The starting design was an 87-residue minibinder that laid three β-strands against a largely helical surface of its target, a putative transcriptional regulator. All structures were modelled, and the verdict on whether a change strengthened, weakened or preserved binding also came from computation rather than experiment.

Target sequence, possibly one domain of the protein: MNNTIREIIKNKNLKTIEVIRKVGVAKSYFYDVMNGASIPSLQIARRISDELEVPLDELFPEETFETRN

Starting binder: SNIEEIEVPLKDEDGIPYTIAINFDEDEIELGIYHPGKTIELSGFAATEEMRERFRKLARRLKEVYEEKGSLSYEEAMEIIKEIIFQ

Modelled complex:
Amino acid sequence: MNNTIREIIKNKNLKTIEVIRKVGVAKSYFYDVMNGASIPSLQIARRISDELEVPLDELFPEETFETRN
Amino acid sequence: SNIEEIEVPLKDEDGIPYTIAINFDEDEIELGIYHPGKTIELSGFAATEEMRERFRKLARRLKEVYEEKGSLSYEEAMEIIKEIIFQ
């Protein structure tokens, strides 16, 4: 599954471990999402979007989250 | 917060992406191998200057082998970890 999470973290000079802590998920789960092995729930996807300050459709361009605002 | 983090993004022989992450805290070093279904997390390494240098060497060696070969299997990564960290 394609996403831009790693690129955004790198471009904003953030630390993945700090993003994980603020999103509030397990490290292994976050890496599974970032590496494309898992698609997060809408709730988790929104937390990542909020933390990185990037819209969901930029983070997950190939996914449609049905309850978008 | 001045936590040092080194990430080594990799792909195995089947093209499956995974990441080896090294996190340096003031008191300890953590090593994570985040491969789908095969995740290993090791913590509690003393954050001595010697151990910090070993983990930095690990990151360089993993990247070097990966860049040369174009892939790094889980087993190859584990062997490199064993050689550098557990010798």

On the binder's first strand, Glu5 lay against the target's Thr16 and Ile17 and hydrogen-bonded to their backbone. Its strand neighbour Glu7 formed a salt bridge with target Arg6 and hydrogen bonds with target Thr16 and Tyr31, while binder Pro9 rested against the same arginine.

On the second strand, Pro17 met target Asn35, Thr19 touched target Tyr31 and hydrogen-bonded to Arg6 and Asn35, and Asn23 leaned on target Ile17. On the third, Glu30 paired with target Lys27, and Tyr34 covered the target's helical residues Lys27, Ser28 and Tyr31. Thr39, in a binder loop, also reached Ser28.

Each trial changed the reference, meaning the best binder so far, beginning with this design.

## Trial 1: Positions 3 and 30

With valine in place of Ile3 and glutamine in place of Glu30, the binder was predicted to bind less tightly, and the reference stood. Ile3 had only grazed target Lys15, Ile17 and Glu18, whereas Glu30 had made a salt bridge to target Lys27 that neutral glutamine cannot form. Losing the charge was a plausible cause, but the variant could not be placed reliably on the target, and neither change was tested alone.

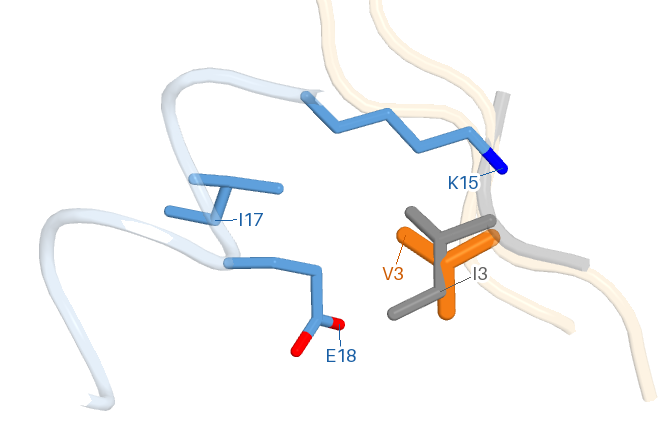
Valine in place of Ile3, overlaid on the earlier pose near target Lys15, Ile17 and Glu18, with the old side chain gray, the new one orange and target residues blue. Here and below, any dashes link polar atoms that lie close in one sampled model; some don't hold up in repeat predictions, and the text doesn't count them.

## Trial 2: Position 23

The change was aspartate in place of Asn23, and the predicted hold on the target was about the same. Aspartate kept the contact with target Ile17 and added a salt bridge to Lys27, while binder Glu5 stopped packing against target Thr16. A surface salt bridge often gains little, because both charges must give up some contact with water, and that may have applied here. Asn23 stayed.

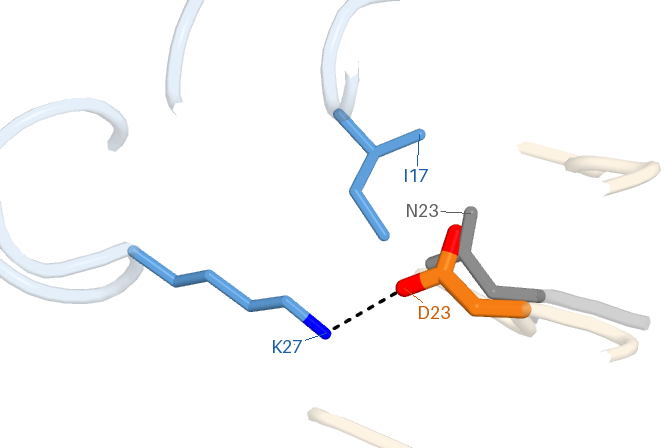
Aspartate in place of Asn23, beside target Ile17 and Lys27.

## Trial 3: Positions 2 and 39

When serine in place of Asn2 and asparagine in place of Thr39 were introduced, predicted binding improved, and both were carried forward. Asn2 had made no lasting contact, but Ser2 hydrogen-bonded through its backbone to target Lys15 and Glu18. Asn39 lay against target Ser28, as threonine had. The new bonds suggested a better-anchored N-terminus, although the paired changes left the credit unassigned.

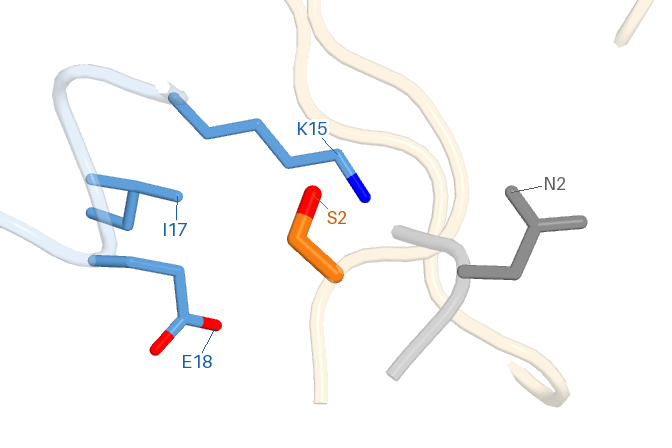
Serine in place of Asn2, with the old binder overlaid on the new pose near target Lys15, Ile17 and Glu18.

## Trial 4: Position 34

Incorporating phenylalanine in place of Tyr34 left the computed affinity essentially unaltered. The ring still covered target Lys27, Ser28 and Tyr31, and binder Glu41 gained a salt bridge to that lysine. Phenylalanine is tyrosine without the hydroxyl, so the hydroxyl seemed dispensable here. The reference kept tyrosine.

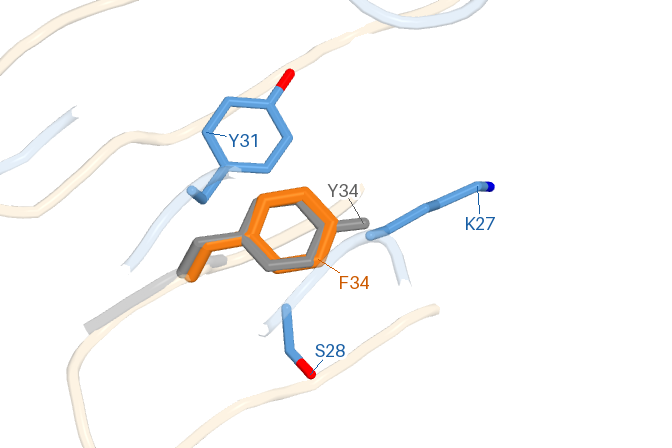
Phenylalanine in place of Tyr34, beside target Lys27, Ser28 and Tyr31.

## Trial 5: Positions 7 and 36

Methionine in place of Glu7 and leucine in place of Pro36 made the binder a far looser predicted partner, and neither was kept. Methionine could not reproduce glutamate's salt bridge to target Arg6 or its hydrogen bonds to Thr16 and Tyr31. Pro36 had rested on target Ala37, and its ring may also have stiffened the binder loop. No dependable bound arrangement emerged to show which loss mattered more.

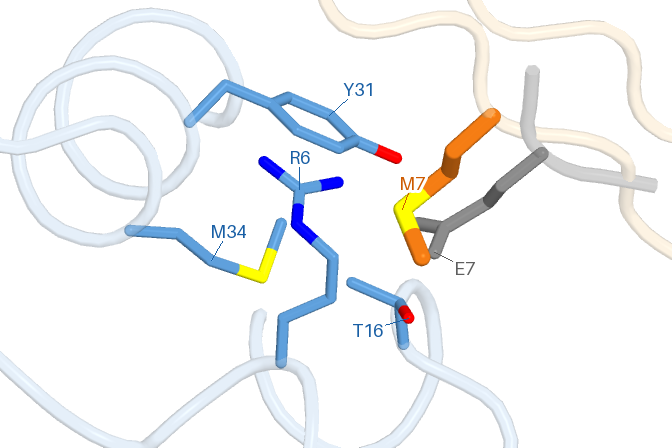
Methionine in place of Glu7, with target Arg6, Thr16, Tyr31 and Met34.

## Trial 6: Position 39

With serine in place of Asn39, the binder was predicted to bind more tightly, and this became the reference. Asparagine had sat against target Ser28, whereas the smaller serine only brushed it. The gain belonged to this single change, but the contacts did not explain it.

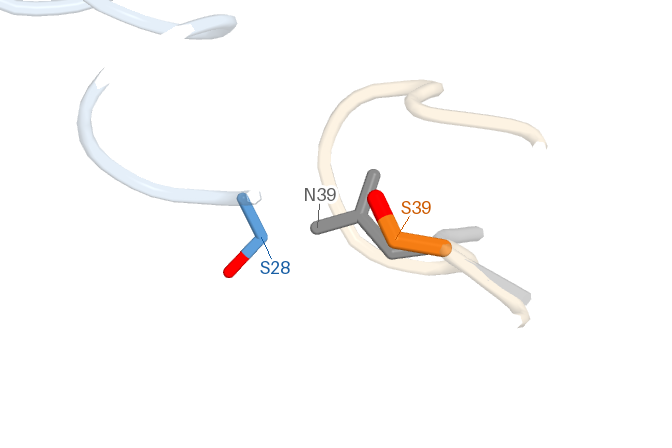
Serine in place of Asn39, near target Ser28.

## Trial 7: Position 2

The change was glutamate in place of Ser2, and the modelled hold on the target was looser. In the reference, Ser2 nestled against target Lys15 and made a backbone hydrogen bond to target Glu18. Glutamate kept no stable contact. A small side chain may have let this end of the binder settle closer, which would also fit the lack of contact by the original asparagine. Ser2 was retained.

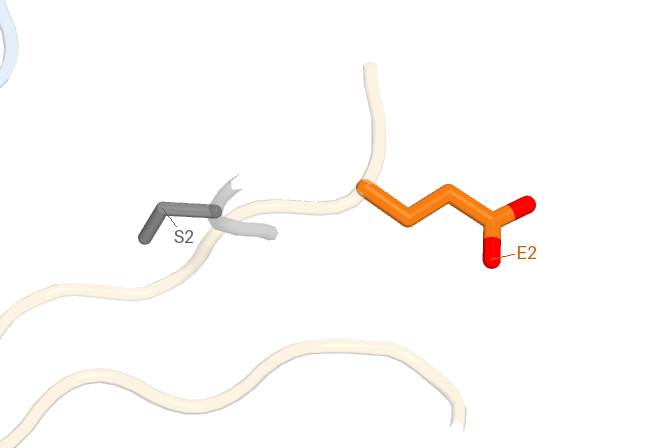
Glutamate in place of Ser2, with the old binder overlaid on the new pose and no target residue near enough to draw.

## Trial 8: Positions 1 and 36

When asparagine in place of Ser1 and aspartate in place of Pro36 were introduced, predicted binding declined, and both were dropped. Either residue at position 1 merely skimmed target Glu18. Asp36 gave up proline's contact with target Ala37 and just reached target Asp32, a like charge.

Elsewhere, the binder's Gly37 backbone bonded to Asp32 and its Glu41 paired with target Lys27, but its Ser2 lost the bond to Glu18 and its Glu7 no longer packed against target Tyr31. The altered loop may have shifted the fit, though the two changes were not separated.

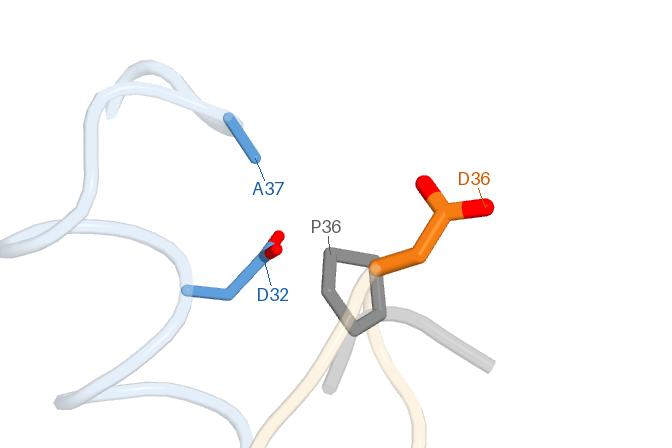
Aspartate in place of Pro36, near target Asp32 and Ala37.

## Trial 9: Positions 2 and 82

Incorporating asparagine in place of Ser2 and glutamate in place of Lys82 reduced the computed affinity, so the reference stood. Position 82, on the binder's second helix, had no persistent target contact before or after. Asn2 lost serine's contacts with target Lys15 and Glu18. Binder Ile3 gained a backbone hydrogen bond to Lys15, but binder Pro17 and Asn23 lost their packing against target Asn35 and Ile17, respectively. This fitted a preference for serine at position 2 without excluding an effect of the charge reversal at 82.

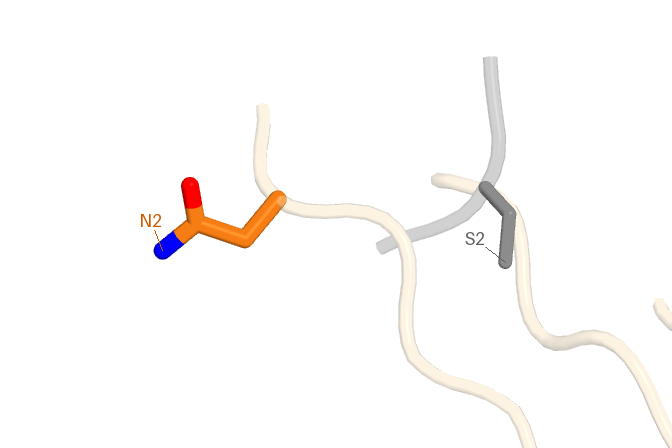
Asparagine in place of Ser2, with the old binder overlaid on the new pose and no target residue within drawing range.

## Trial 10: Positions 7 and 34

Asparagine in place of Glu7 and isoleucine in place of Tyr34 gave the target a far looser predicted partner, and both were discarded. The variant had no trustworthy placement, so only the old contacts offered clues. Asparagine lacked the charge to pair with target Arg6, and branched isoleucine lacked the flat ring that had covered target Lys27, Ser28 and Tyr31. Either or both could have been responsible.

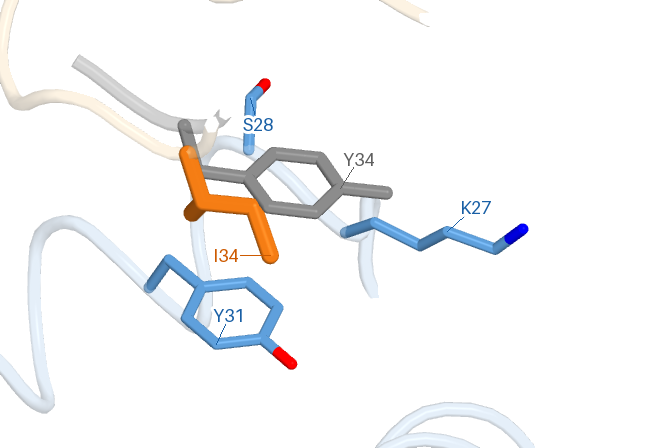
Isoleucine in place of Tyr34, overlaid on the earlier pose beside target Lys27, Ser28 and Tyr31.

## Trial 11: Position 23

With glutamate in place of Asn23, the binder was predicted to bind far less tightly, and asparagine stayed. Like aspartate in trial 2, glutamate kept the contact with target Ile17 and added a salt bridge to Lys27, so the local contacts did not explain the drop.

Farther away, binder Ser2 lost its bond to target Glu18 and binder Glu5 came off target Lys15, while the binder's Ile3 backbone bonded to that lysine and its Glu7 settled against target Thr16. Accommodating the longer side chain may have displaced the first strand.

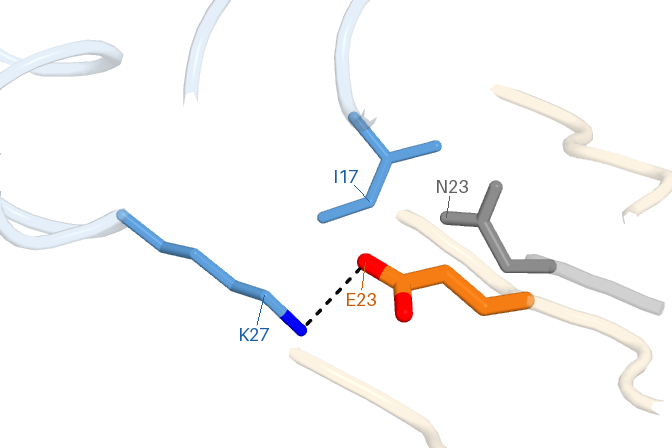
Glutamate in place of Asn23, beside target Ile17 and Lys27.

## Trial 12: Position 9

The change was aspartate in place of Pro9, and the predicted hold on the target was tighter. Proline had simply rested against target Arg6. Aspartate formed salt bridges with both Arg6 and Lys10, which lie about a turn apart on a target helix. Matching this positive patch apparently outweighed the loss of binder Thr19's hydrogen bond to Arg6, and removing a proline may also have suited the strand. Asp9 joined the reference.

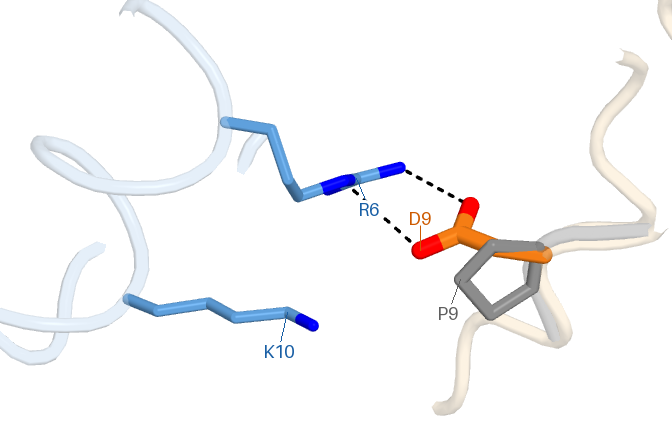
Aspartate in place of Pro9, beside target Arg6 and Lys10.

## Trial 13: Positions 5 and 34

When lysine in place of Glu5 and asparagine in place of Tyr34 were introduced, predicted binding declined steeply, and neither was adopted. Glu5 had lain along target Lys15, Thr16 and Ile17, hydrogen-bonding to the backbone of the latter two. A lysine side chain cannot accept hydrogen bonds and would bring positive charge near Lys15, while asparagine removed the ring at 34. Without a reliable model of the complex, both explanations remained open.

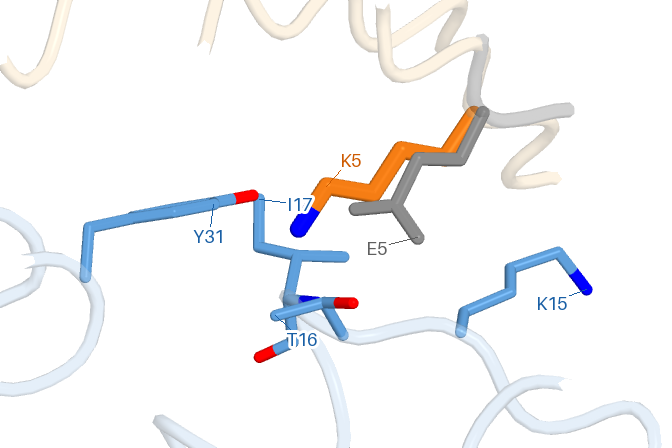
Lysine in place of Glu5, overlaid on the earlier pose near target Lys15, Thr16, Ile17 and Tyr31.

## Trial 14: Position 34

Incorporating phenylalanine in place of Tyr34, now alongside Asp9 and Ser39, did not appreciably alter the computed affinity. As in trial 4, the ring stayed on target Lys27, Ser28 and Tyr31, and binder Glu41 paired with Lys27. Seeing this in a second background strengthened the inference that the hydroxyl added little. The reference was unchanged.

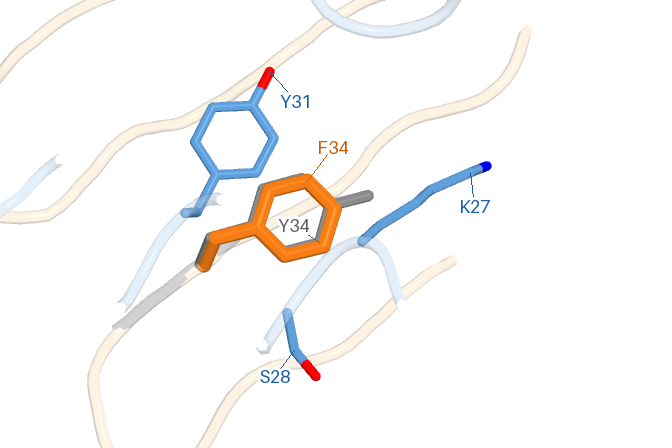
Phenylalanine in place of Tyr34, with target Lys27, Ser28 and Tyr31.

## Trial 15: Positions 7 and 34

Leucine in place of Glu7 and phenylalanine in place of Tyr34 left the binder an about equally tight predicted partner, and the reference stood. Leucine gave up glutamate's salt bridge and hydrogen bonds but packed against target Arg6 and Tyr31, while Phe34 kept the ring's usual contacts. Binder Glu5 gained a hydrogen bond to target Thr16, binder Glu41 paired with target Lys27, and binder Asp9 lost its bridge to target Lys10.

Charge at position 7 was therefore not essential in this setting, perhaps because nonpolar packing compensated. That cautioned against blaming trials 5 and 10 simply on the lost glutamate.

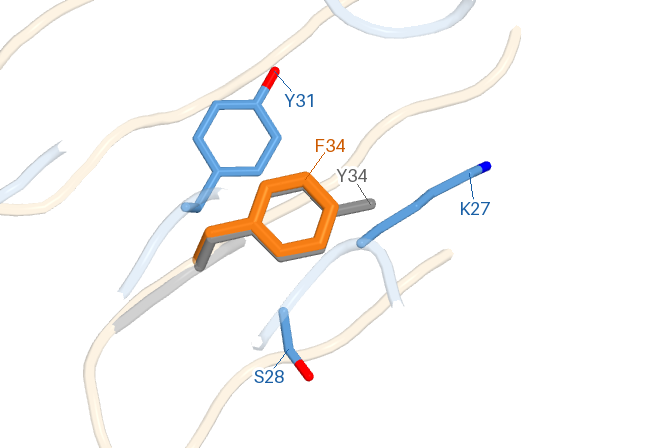
Phenylalanine in place of Tyr34, near target Lys27, Ser28 and Tyr31.

## Trial 16: Position 19

With tryptophan in place of Thr19, the binder was predicted to bind far less tightly, and threonine was kept. Threonine had touched target Tyr31 and hydrogen-bonded to Asn35. Tryptophan spread across target Arg6, Tyr31, Met34 and Asn35 but lost that bond, and binder Glu5 came away from target Lys15. Although it touched more of the target, the bulky ring probably crowded a site suited to a small polar residue.

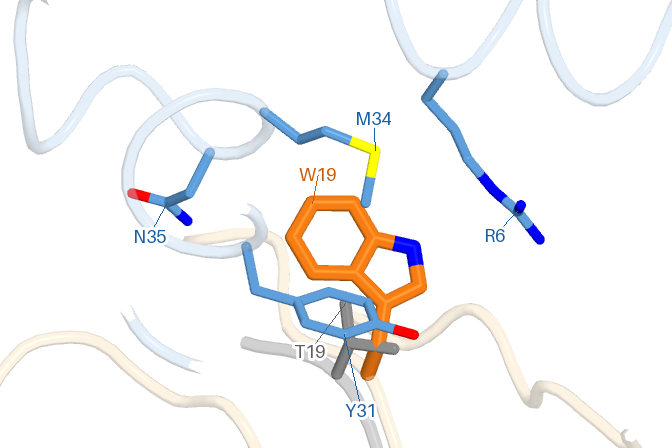
Tryptophan in place of Thr19, among target Arg6, Tyr31, Met34 and Asn35.

## Trial 17: Position 34

The change was aspartate in place of Tyr34, and the predicted hold on the target was far looser. Tyrosine had covered target Lys27, Ser28 and Tyr31, whereas the aspartate variant found no convincing bound position. A short, charged side chain probably could not replace the ring's broad packing surface, an inference consistent with the phenylalanine, isoleucine and asparagine variants. Tyr34 remained.

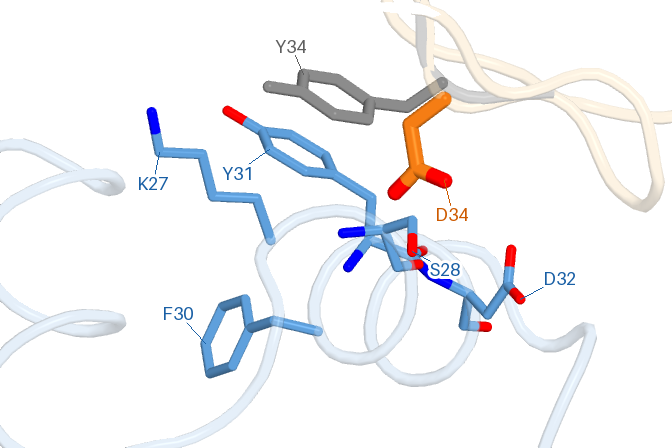
Aspartate in place of Tyr34, overlaid on the earlier pose near target Lys27, Ser28, Phe30, Tyr31 and Asp32.

## The final design and the target's preferences

The best design was the reference set in trial 12, with serine in place of Asn2, aspartate in place of Pro9 and serine in place of Thr39. It was predicted to bind far better than the start, and its interface was modelled with confidence.

Final binder: SSIEEIEVDLKDEDGIPYTIAINFDEDEIELGIYHPGKSIELSGFAATEEMRERFRKLARRLKEVYEEKGSLSYEEAMEIIKEIIFQ

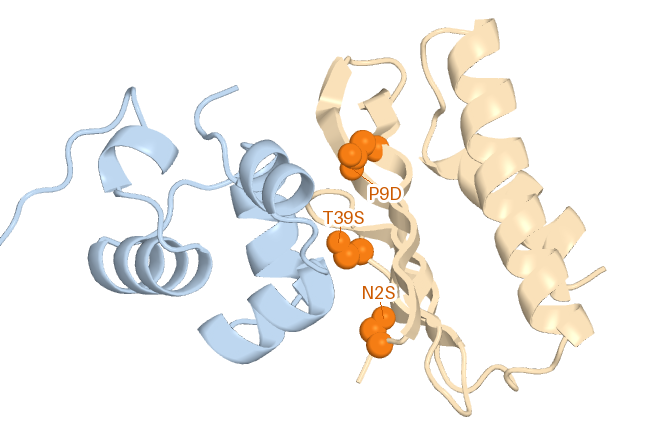
The whole final complex, with the target pale blue, the binder pale orange and side chains that differ from the start as orange spheres.

The predictions favored an aromatic ring, tyrosine or phenylalanine, at binder position 34 over target Lys27, Ser28 and Tyr31, and aspartate at 9 facing target Arg6 and Lys10. They also favored compact polar residues: serine at 2 beside target Lys15 and Glu18, threonine at 19 bonding to target Asn35, asparagine or aspartate at 23 against target Ile17, and serine at 39. Position 7 accepted glutamate or, alongside Phe34, leucine. Keeping the binder's Glu5, Glu30 and Pro36 looked prudent, although each was replaced only together with another residue.

The predictions disfavored losing the ring at 34, adding bulk at 19, lengthening 23 to glutamate and enlarging the serine at 2. They did not reliably reward an extra salt bridge or a broader contact, so each addition had to be weighed against what it disturbed elsewhere in the interface.